The site on this bacterial DUF3067 domain-containing protein posed a problem of mixed chemistry. Aliphatic and aromatic side chains lay among charged and polar ones on a largely helical surface, so a binder had to cover nonpolar groups without leaving polar ones cut off from both water and a partner. The binder was a nanobody (VHH). All structures and outcomes were computed rather than measured, with each effect inferred by comparing the predicted interfaces of two designs.

Target sequence: MTGQDLHQLLLSKWGRSYDIQVRRTQGKIFILIMWKYLEQASFPMNESEYLAHLDVVASYLNAWGGIEQVQRYLATTRERPRLGKAVSIPIDLGDRASEWMLENF

Starting nanobody: EVQLVESGGRLVRTGGSLRLSCAASGFIFGYYKMGWFRQAPGKEREVVAAIGGLLGTTWHADFVKGRFTISRDNAKNTVYLQMNSLKPEDTAVYYCAAVDPLGRFRLENIDYWGQGTQVTVSS

This is the structural model for those sequences.
């Protein structure tokens, strides 16, 4: 999966180029589909920067084995991002959770 | 092909400041952990500072804490090392390095190295 593939997944689901953030909370990883989107005038990234950001997110999803988990979640959820409420997708790292700590130097 | 190109190394006086840059190409920049090692003459290469990709968390070796600051600019595919309060013992070749996020930022795990840039701190 590339950032372009991930972008098409969002467009296919909701018709909007929503921002994606990744958050670690209490040792768990969440993919947050945010309510701000590329097509808004106030959005802080241009298209090139947005797609580069999605490439990074997609690369982590590939490495985590989280691609199918995101696809399944998006296929089944009836929620959409709304002001102040992201769609939160939990990523199950399985037995590799302790190895896969992003900030373990 | 992956390339890491350091720049900014030069001669500075004790107490001076210097900023090193590492321009990266050939990989998805925001994915890799990146950072700096240094090697003084006759010594082993040692880790100086590291920065995570996605979350951008930083780590600094104790011998540089409060003096050196690592940062990254994903728009420019560049990692920086701001070095303040330089001492003669900071004299070394400084190397930019990158490692897959699964690996720890340690000498034996580094996937890509730069060529090095010389920093010399005079009395």
């Amino acid at each position: 999966m590339t950032g372009q593939d991930l972008h098409q997944l969002l467009l296919s689901k909701w018709g909007r180029s929503y921002d994606i953030q990744v958050r670690r909370t209490q040792g768990k990883i969440f993919i947050l589909i945010m309510w701000k989107y590329l097509e808004q005038a106030s959005f802080p990234m241009n298209e090139s920067e947005y797609l580069a950001h999605l490439d990074v997110v997609a690369s982590y999803l590939n490495a985590w084995g989280g691609i199918e988990q995101v696809q399944r979640y998006l296929a089944t959820t009836r929620e959409r991002p709304r002001l102040g409420k992201a769609v939160s997708i939990p990523i199950d790292l399985g037995d590799r959770a302790s190895e896969w700590m992003l900030e373990n130097f | 092909e992956v390339q890491l190109v350091e720049s900014g190394g030069r001669l500075v006086r004790t107490g001076g400041s210097l900023r090193l840059s590492c321009a990266a190409s050939g990989f998805i920049f925001g994915y890799y952990k990146m950072g700096w090692f240094r090697q003084a003459p006759g010594k082993e290469r040692e880790v100086v500072a590291a920065i995570g990709g996605l979350l951008g968390t930083t780590w600094h070796a104790d011998f540089v804490k409060g003096r050196f600051t690592i940062s990254r600019d994903n728009a420019k595919n560049t990692v920086y090392l701001q070095m303040n309060s330089l001492k003669p013992e900071d004299t070394a070749v400084y190397y930019c390095a990158a490692v897959d996020p699964l690996g720890r930022f340690r000498l034996e795990n580094i996937d890509y190295w730069g060529q090095g840039t010389q920093v010399t701190v005079s009395s």

Residues were numbered sequentially along each chain, not by an antibody scheme. In the starting model, the binder's CDR1 lay along the target helix bearing D55, V56 and Y60, CDR2 reached target V22, Y60, W64 and the C-terminal residues, and CDR3 met target Y60, W100 and F105. Each step mutated the best design so far, called the incumbent, and was compared with it.

## Step 1: A50P

A50P in CDR2 left predicted binding essentially unchanged, and the starting design remained the incumbent. The alanine had rested against target F105, and proline did the same. Either small nonpolar side chain apparently suited that aromatic ring.

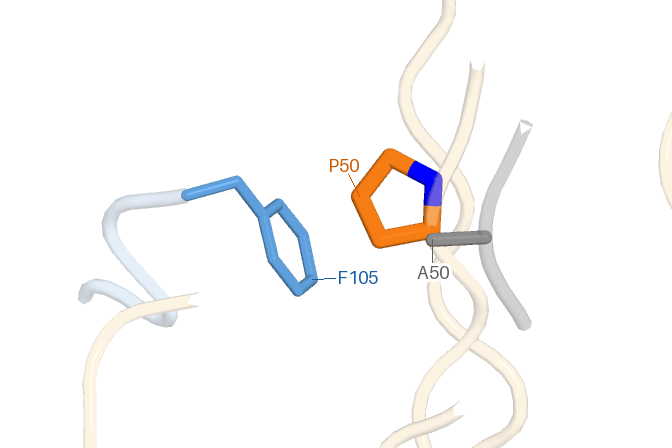
A50P beside target F105, with the old side chain in gray, the new one in orange and the target residue in blue. Dashes in these pictures mark polar contacts in a single prediction; the description keeps to bonds found in a majority of the models.

## Step 2: G52D and G53P

With G52D and G53P in CDR2, the nanobody was predicted to bind more tightly, and it became the incumbent. Binder G52 had only grazed target E103 and F105, whereas aspartate hydrogen-bonded to target Y60 and lay against F105. Binder position 53 stayed peripheral, with glycine brushing target Y60 and proline brushing V56 and Y60.

The pose also shifted. Binder I28 left target V56 and gained S48, E49 and A52, while binder Y31 lost its contact with target S59 and its backbone hydrogen bond to Y60. The new hydrogen bond and a stiffer loop, after the loss of two flexible glycines, could both have contributed, but neither mutation was tested alone.

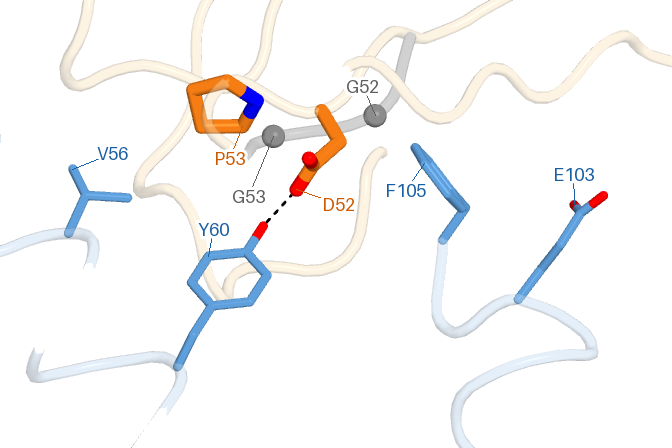
G52D and G53P with target V56, Y60, E103 and F105.

## Step 3: L54M

L54M in CDR2 gave much lower predicted affinity and was discarded. The leucine had nestled among target V22, V56, V57 and Y60, a hydrophobic patch spanning a strand and a helix. The variant could not be placed reliably, so its contacts were unknown. Methionine is also nonpolar but is unbranched and more flexible, which suggested that the patch favored leucine's shape.

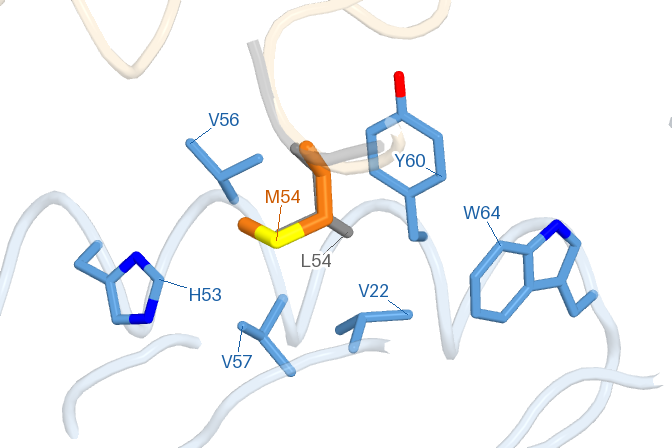
L54M with target V22, H53, V56, V57, Y60 and W64.

## Step 4: L102F

The CDR3 mutation L102F was expected to hurt binding, and leucine stayed. It had touched target S59 and Y60, while phenylalanine kept only S59. The rigid, flat ring probably could not settle against the tyrosine as the smaller aliphatic side chain had.

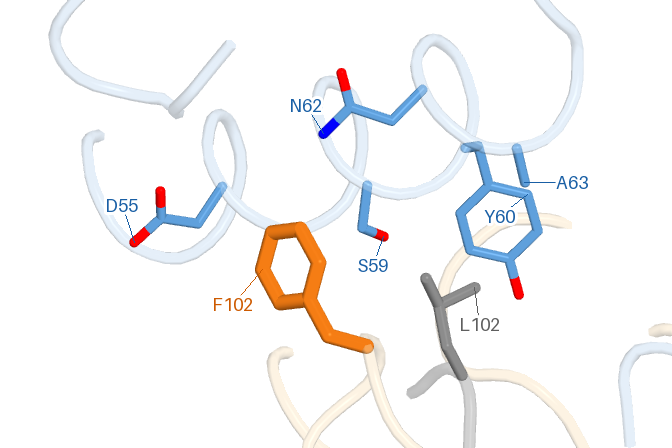
L102F near target D55, S59, Y60, N62 and A63.

## Step 5: P101Y

P101Y in CDR3 sharply reduced predicted binding and was not kept. Proline had sat against target V56, and tyrosine reached both V56 and S59. However, neighboring binder L102 lost target S59 and Y60, and binder I28 lost target S48. The larger ring may have displaced its neighbor, or the loop may have needed proline's constrained backbone. In either case, a local gain in contact came with losses elsewhere.

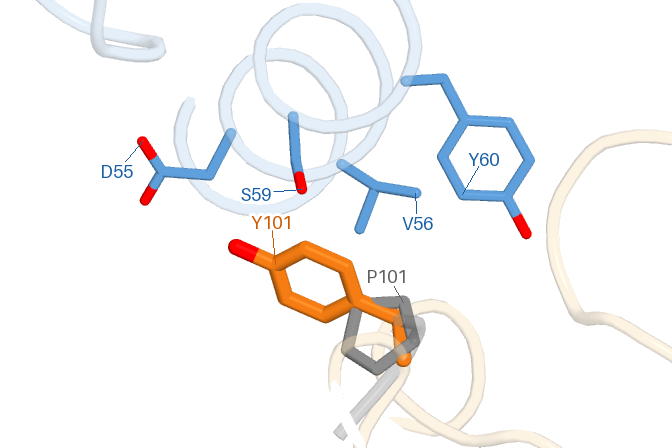
P101Y with target D55, V56, S59 and Y60.

## Step 6: A50M and R104Q

The variant carrying A50M in CDR2 and R104Q in CDR3 was predicted to bind far more weakly, so the incumbent stood. Binder A50 had contacted target F105, and binder R104 had hydrogen-bonded to target N104. No dependable arrangement emerged for the variant. Methionine may have crowded a space that accepted alanine and proline, and the shorter, neutral glutamine may have missed arginine's partner, but the effects could not be separated.

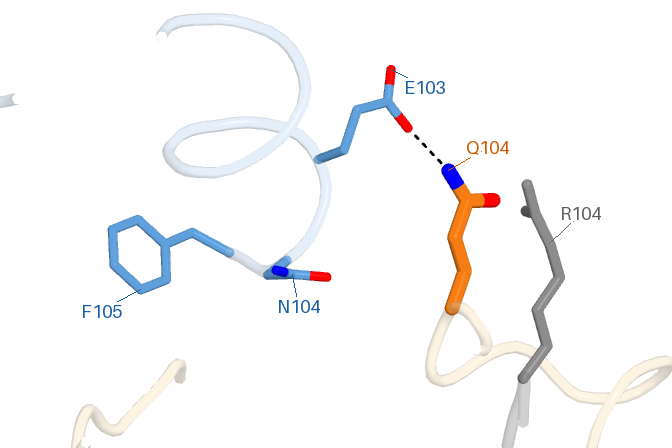
R104Q with target E103, N104 and F105.

## Step 7: I28Q and L55I

Together, I28Q in CDR1 and L55I in CDR2 lowered predicted affinity greatly, and both were dropped. Binder I28 had lain along target S48, E49 and A52, and binder L55 against target V22 and W64. The variant's position on the target was uncertain. Glutamine put a polar amide in place of a hydrocarbon, while isoleucine moved a branch closer to the backbone, and either could have spoiled a close fit.

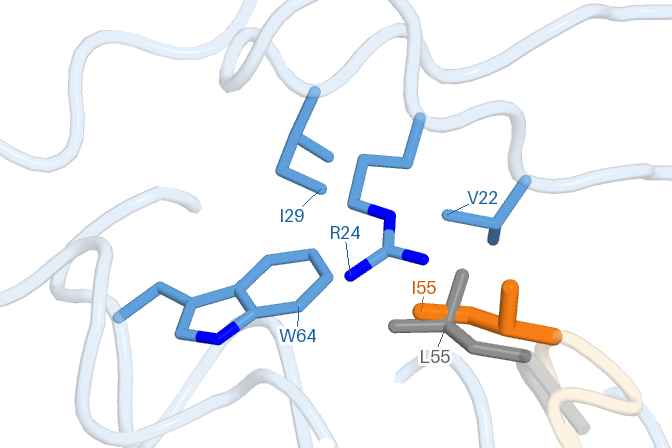
L55I with target V22, R24, I29 and W64.

## Step 8: Y31V and P53N

Y31V in CDR1, paired with P53N in CDR2, was expected to hurt binding severely and was not carried forward. Binder Y31 had covered target A52 and V56, while binder P53 made only glancing contact with target V56 and Y60. With no trustworthy model of the new complex, the explanation was tentative. Valine may have been too short to cover the helix, or losing proline may have loosened CDR2.

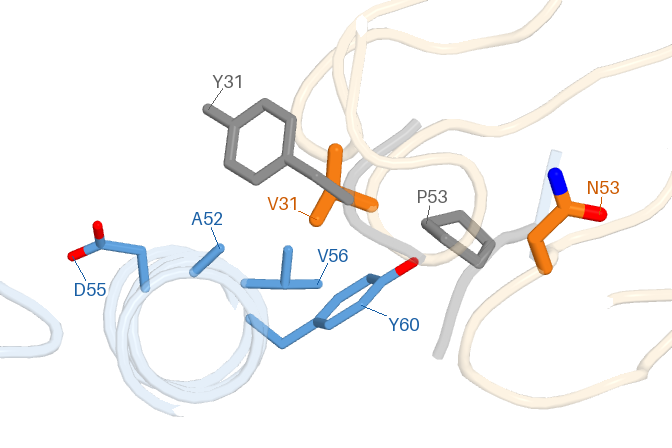
Y31V and P53N with target A52, D55, V56 and Y60.

## Step 9: L55G and W59Y

Predicted binding was greatly reduced by L55G and W59Y in CDR2, and the incumbent was retained. Binder L55 had leaned on target V22 and W64, and binder W59 on target F105. The variant had no well-defined binding mode. Glycine removed a side chain entirely and tyrosine offered a smaller ring system than tryptophan, so lost nonpolar surface at either position was a plausible cause.

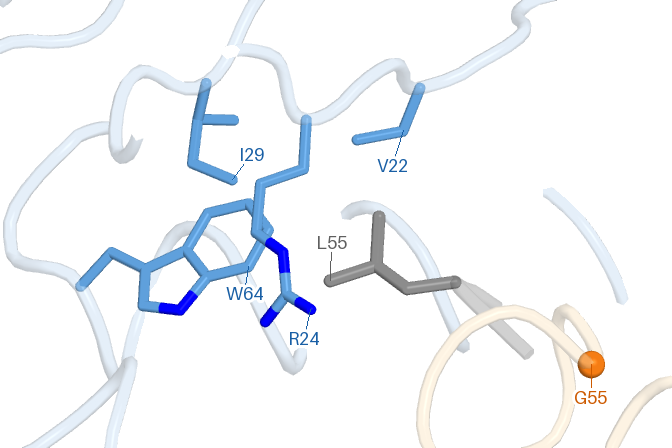
L55G, with the variant laid onto the earlier design's pose, near target V22, R24, I29 and W64.

## Step 10: T57D

T57D in CDR2 gave higher predicted affinity and entered the incumbent. Threonine had contacted target F105, and aspartate preserved that contact while adding a salt bridge to target R24. Binder L102 also picked up target W100. The charge pairing was the likeliest explanation, since a short acidic side chain could meet the arginine without leaving the phenylalanine.

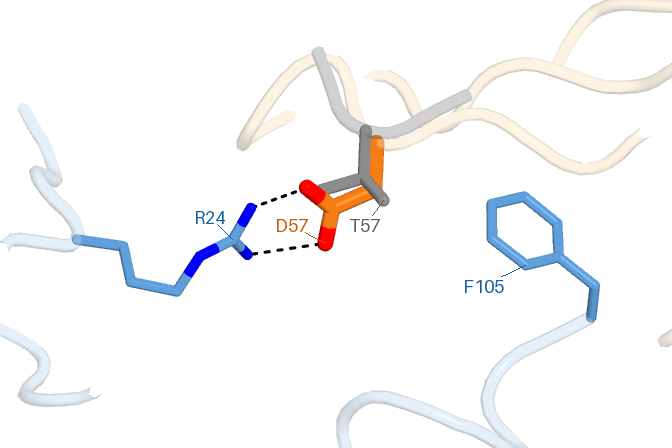
T57D with target R24 and F105.

## Step 11: L54F

With L54F in CDR2, the nanobody was predicted to bind much more weakly, and leucine was kept. It had occupied the patch formed by target V22, V56, V57 and Y60, whereas the phenylalanine variant could not be positioned with confidence. The ring may have been too bulky. Since flexible methionine had also fared poorly, shape seemed to matter here beyond hydrophobicity alone.

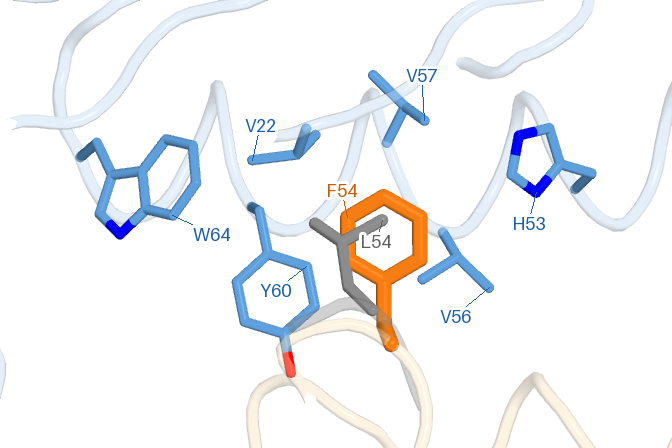
L54F with target V22, H53, V56, V57, Y60 and W64.

## Step 12: Y31P and T58I

Combining Y31P in CDR1 with T58I in CDR2 left predicted affinity far lower, and neither was adopted. Binder Y31 had rested on target A52 and V56, while binder T58 scarcely reached target F105. The new complex was too uncertain to interpret. Proline removed the aromatic ring and could have distorted CDR1, but as in step 8, a second mutation prevented assigning the loss to the tyrosine.

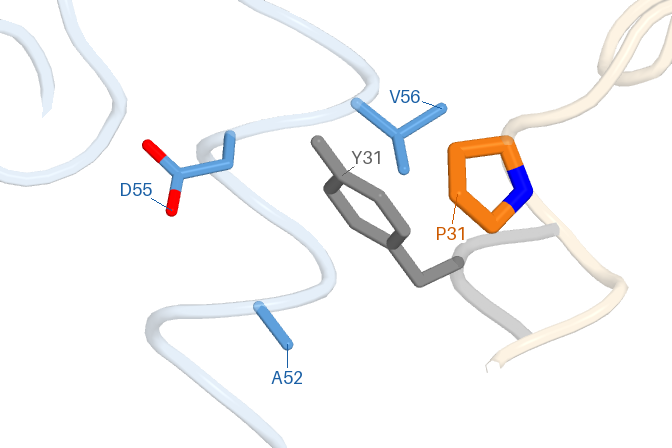
Y31P with target A52, D55 and V56.

## Step 13: T58V and P101L

T58V in CDR2 and P101L in CDR3 were jointly expected to hurt binding a great deal, so the incumbent stayed. Binder T58 had skimmed target F105 and binder P101 had met target V56, but no reliable contacts could be assigned to the variant. Valine is close to threonine in size, and replacing this proline had already been costly in step 5. That cast suspicion on P101L without excluding a role for the threonine hydroxyl.

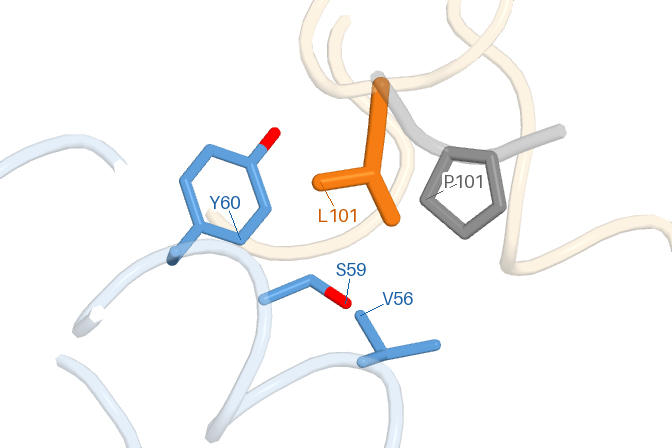
P101L with target V56, S59 and Y60.

## Step 14: D100E and D111V

D100E and D111V in CDR3 improved predicted binding, and the pair joined the incumbent. Neither position touched the target consistently before or after, so the contacts did not explain the result. Lengthening one acidic side chain and removing another charge might have altered the loop's conformation or its electrostatics.

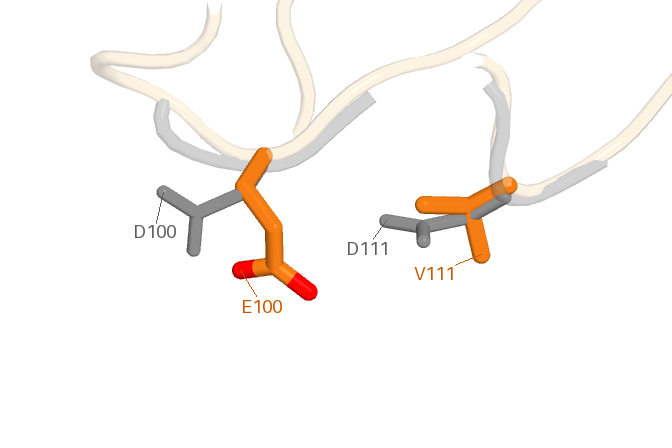
D100E and D111V, with no target residue close enough to be drawn.

## Step 15: D52G and G103A

The variant with D52G in CDR2 and G103A in CDR3 was predicted to bind more weakly and was set aside. Returning binder position 52 to glycine removed the hydrogen bond to target Y60 and left only a faint contact with F105. Binder G103 had grazed target N104, while alanine had no persistent partner. The result was consistent with a useful role for the aspartate, although G103A could also have disturbed CDR3.

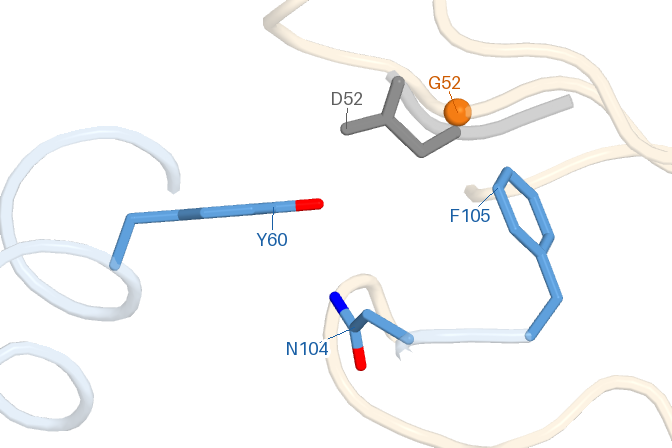
D52G with target Y60, N104 and F105.

## Step 16: W59Y and P101L

Predicted affinity was much lower with W59Y in CDR2 and P101L in CDR3, and the incumbent was unchanged. Binder W59 had lain against target F105 and binder P101 against target V56, while the variant found no convincing placement. A smaller aromatic surface or a less constrained CDR3 could have been responsible. Each mutation had appeared in an earlier unfavorable pair, but neither was ever isolated.

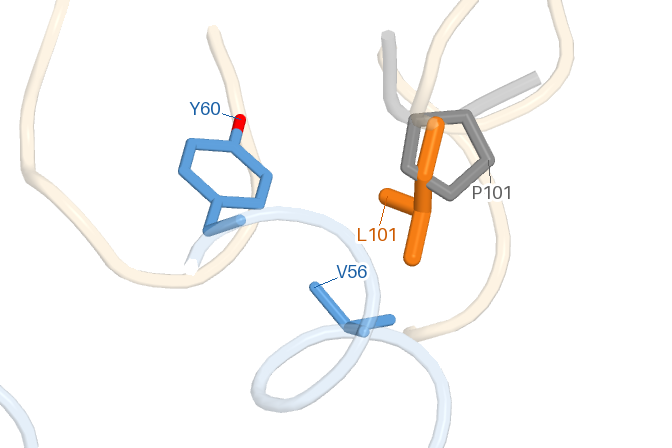
P101L, with the variant laid onto the earlier design's pose, near target V56 and Y60.

## The resulting design

The best design was the incumbent from step 14, carrying G52D, G53P, T57D, D100E and D111V. It was predicted to bind far more tightly than the starting nanobody, and its interface was modelled with confidence.

Final nanobody: EVQLVESGGRLVRTGGSLRLSCAASGFIFGYYKMGWFRQAPGKEREVVAAIDPLLGDTWHADFVKGRFTISRDNAKNTVYLQMNSLKPEDTAVYYCAAVEPLGRFRLENIVYWGQGTQVTVSS

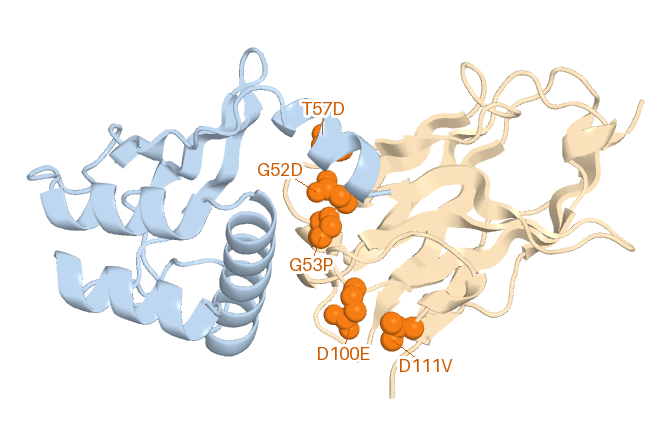
The whole final complex, with the target in pale blue, the binder in pale orange and the side chains that differ from the start as orange spheres.

## What the target wanted

The predictions favored closely fitted nonpolar side chains. The clearest case was leucine at binder position 54, against target V22, V56, V57 and Y60, with binder L55 alongside on target V22 and W64. In CDR3, binder P101 on target V56 and binder L102 on target S59 and Y60 were each preferred to an aromatic replacement. Binder I28 and Y31 covered the target helix from S48 to V56, though both were changed only in pairs.

Target F105 was surrounded by binder K33, A50, D52, D57, W59 and R104, with either alanine or proline tolerated at position 50. Here the predictions favored short acidic side chains with specific partners: binder D57 for target R24 and, on less direct evidence, binder D52 for target Y60, with proline following it. Binder K33 added a hydrogen bond to the backbone of target N104. Binder E100 and V111 were favored as a pair, for reasons the contacts did not reveal.

The mutations to avoid, by these predictions, were methionine or phenylalanine at binder position 54, tyrosine at 101 and phenylalanine at 102. Paired mutations also argued for caution about enlarging binder A50, putting leucine at 101, or shrinking Y31, L55 or W59.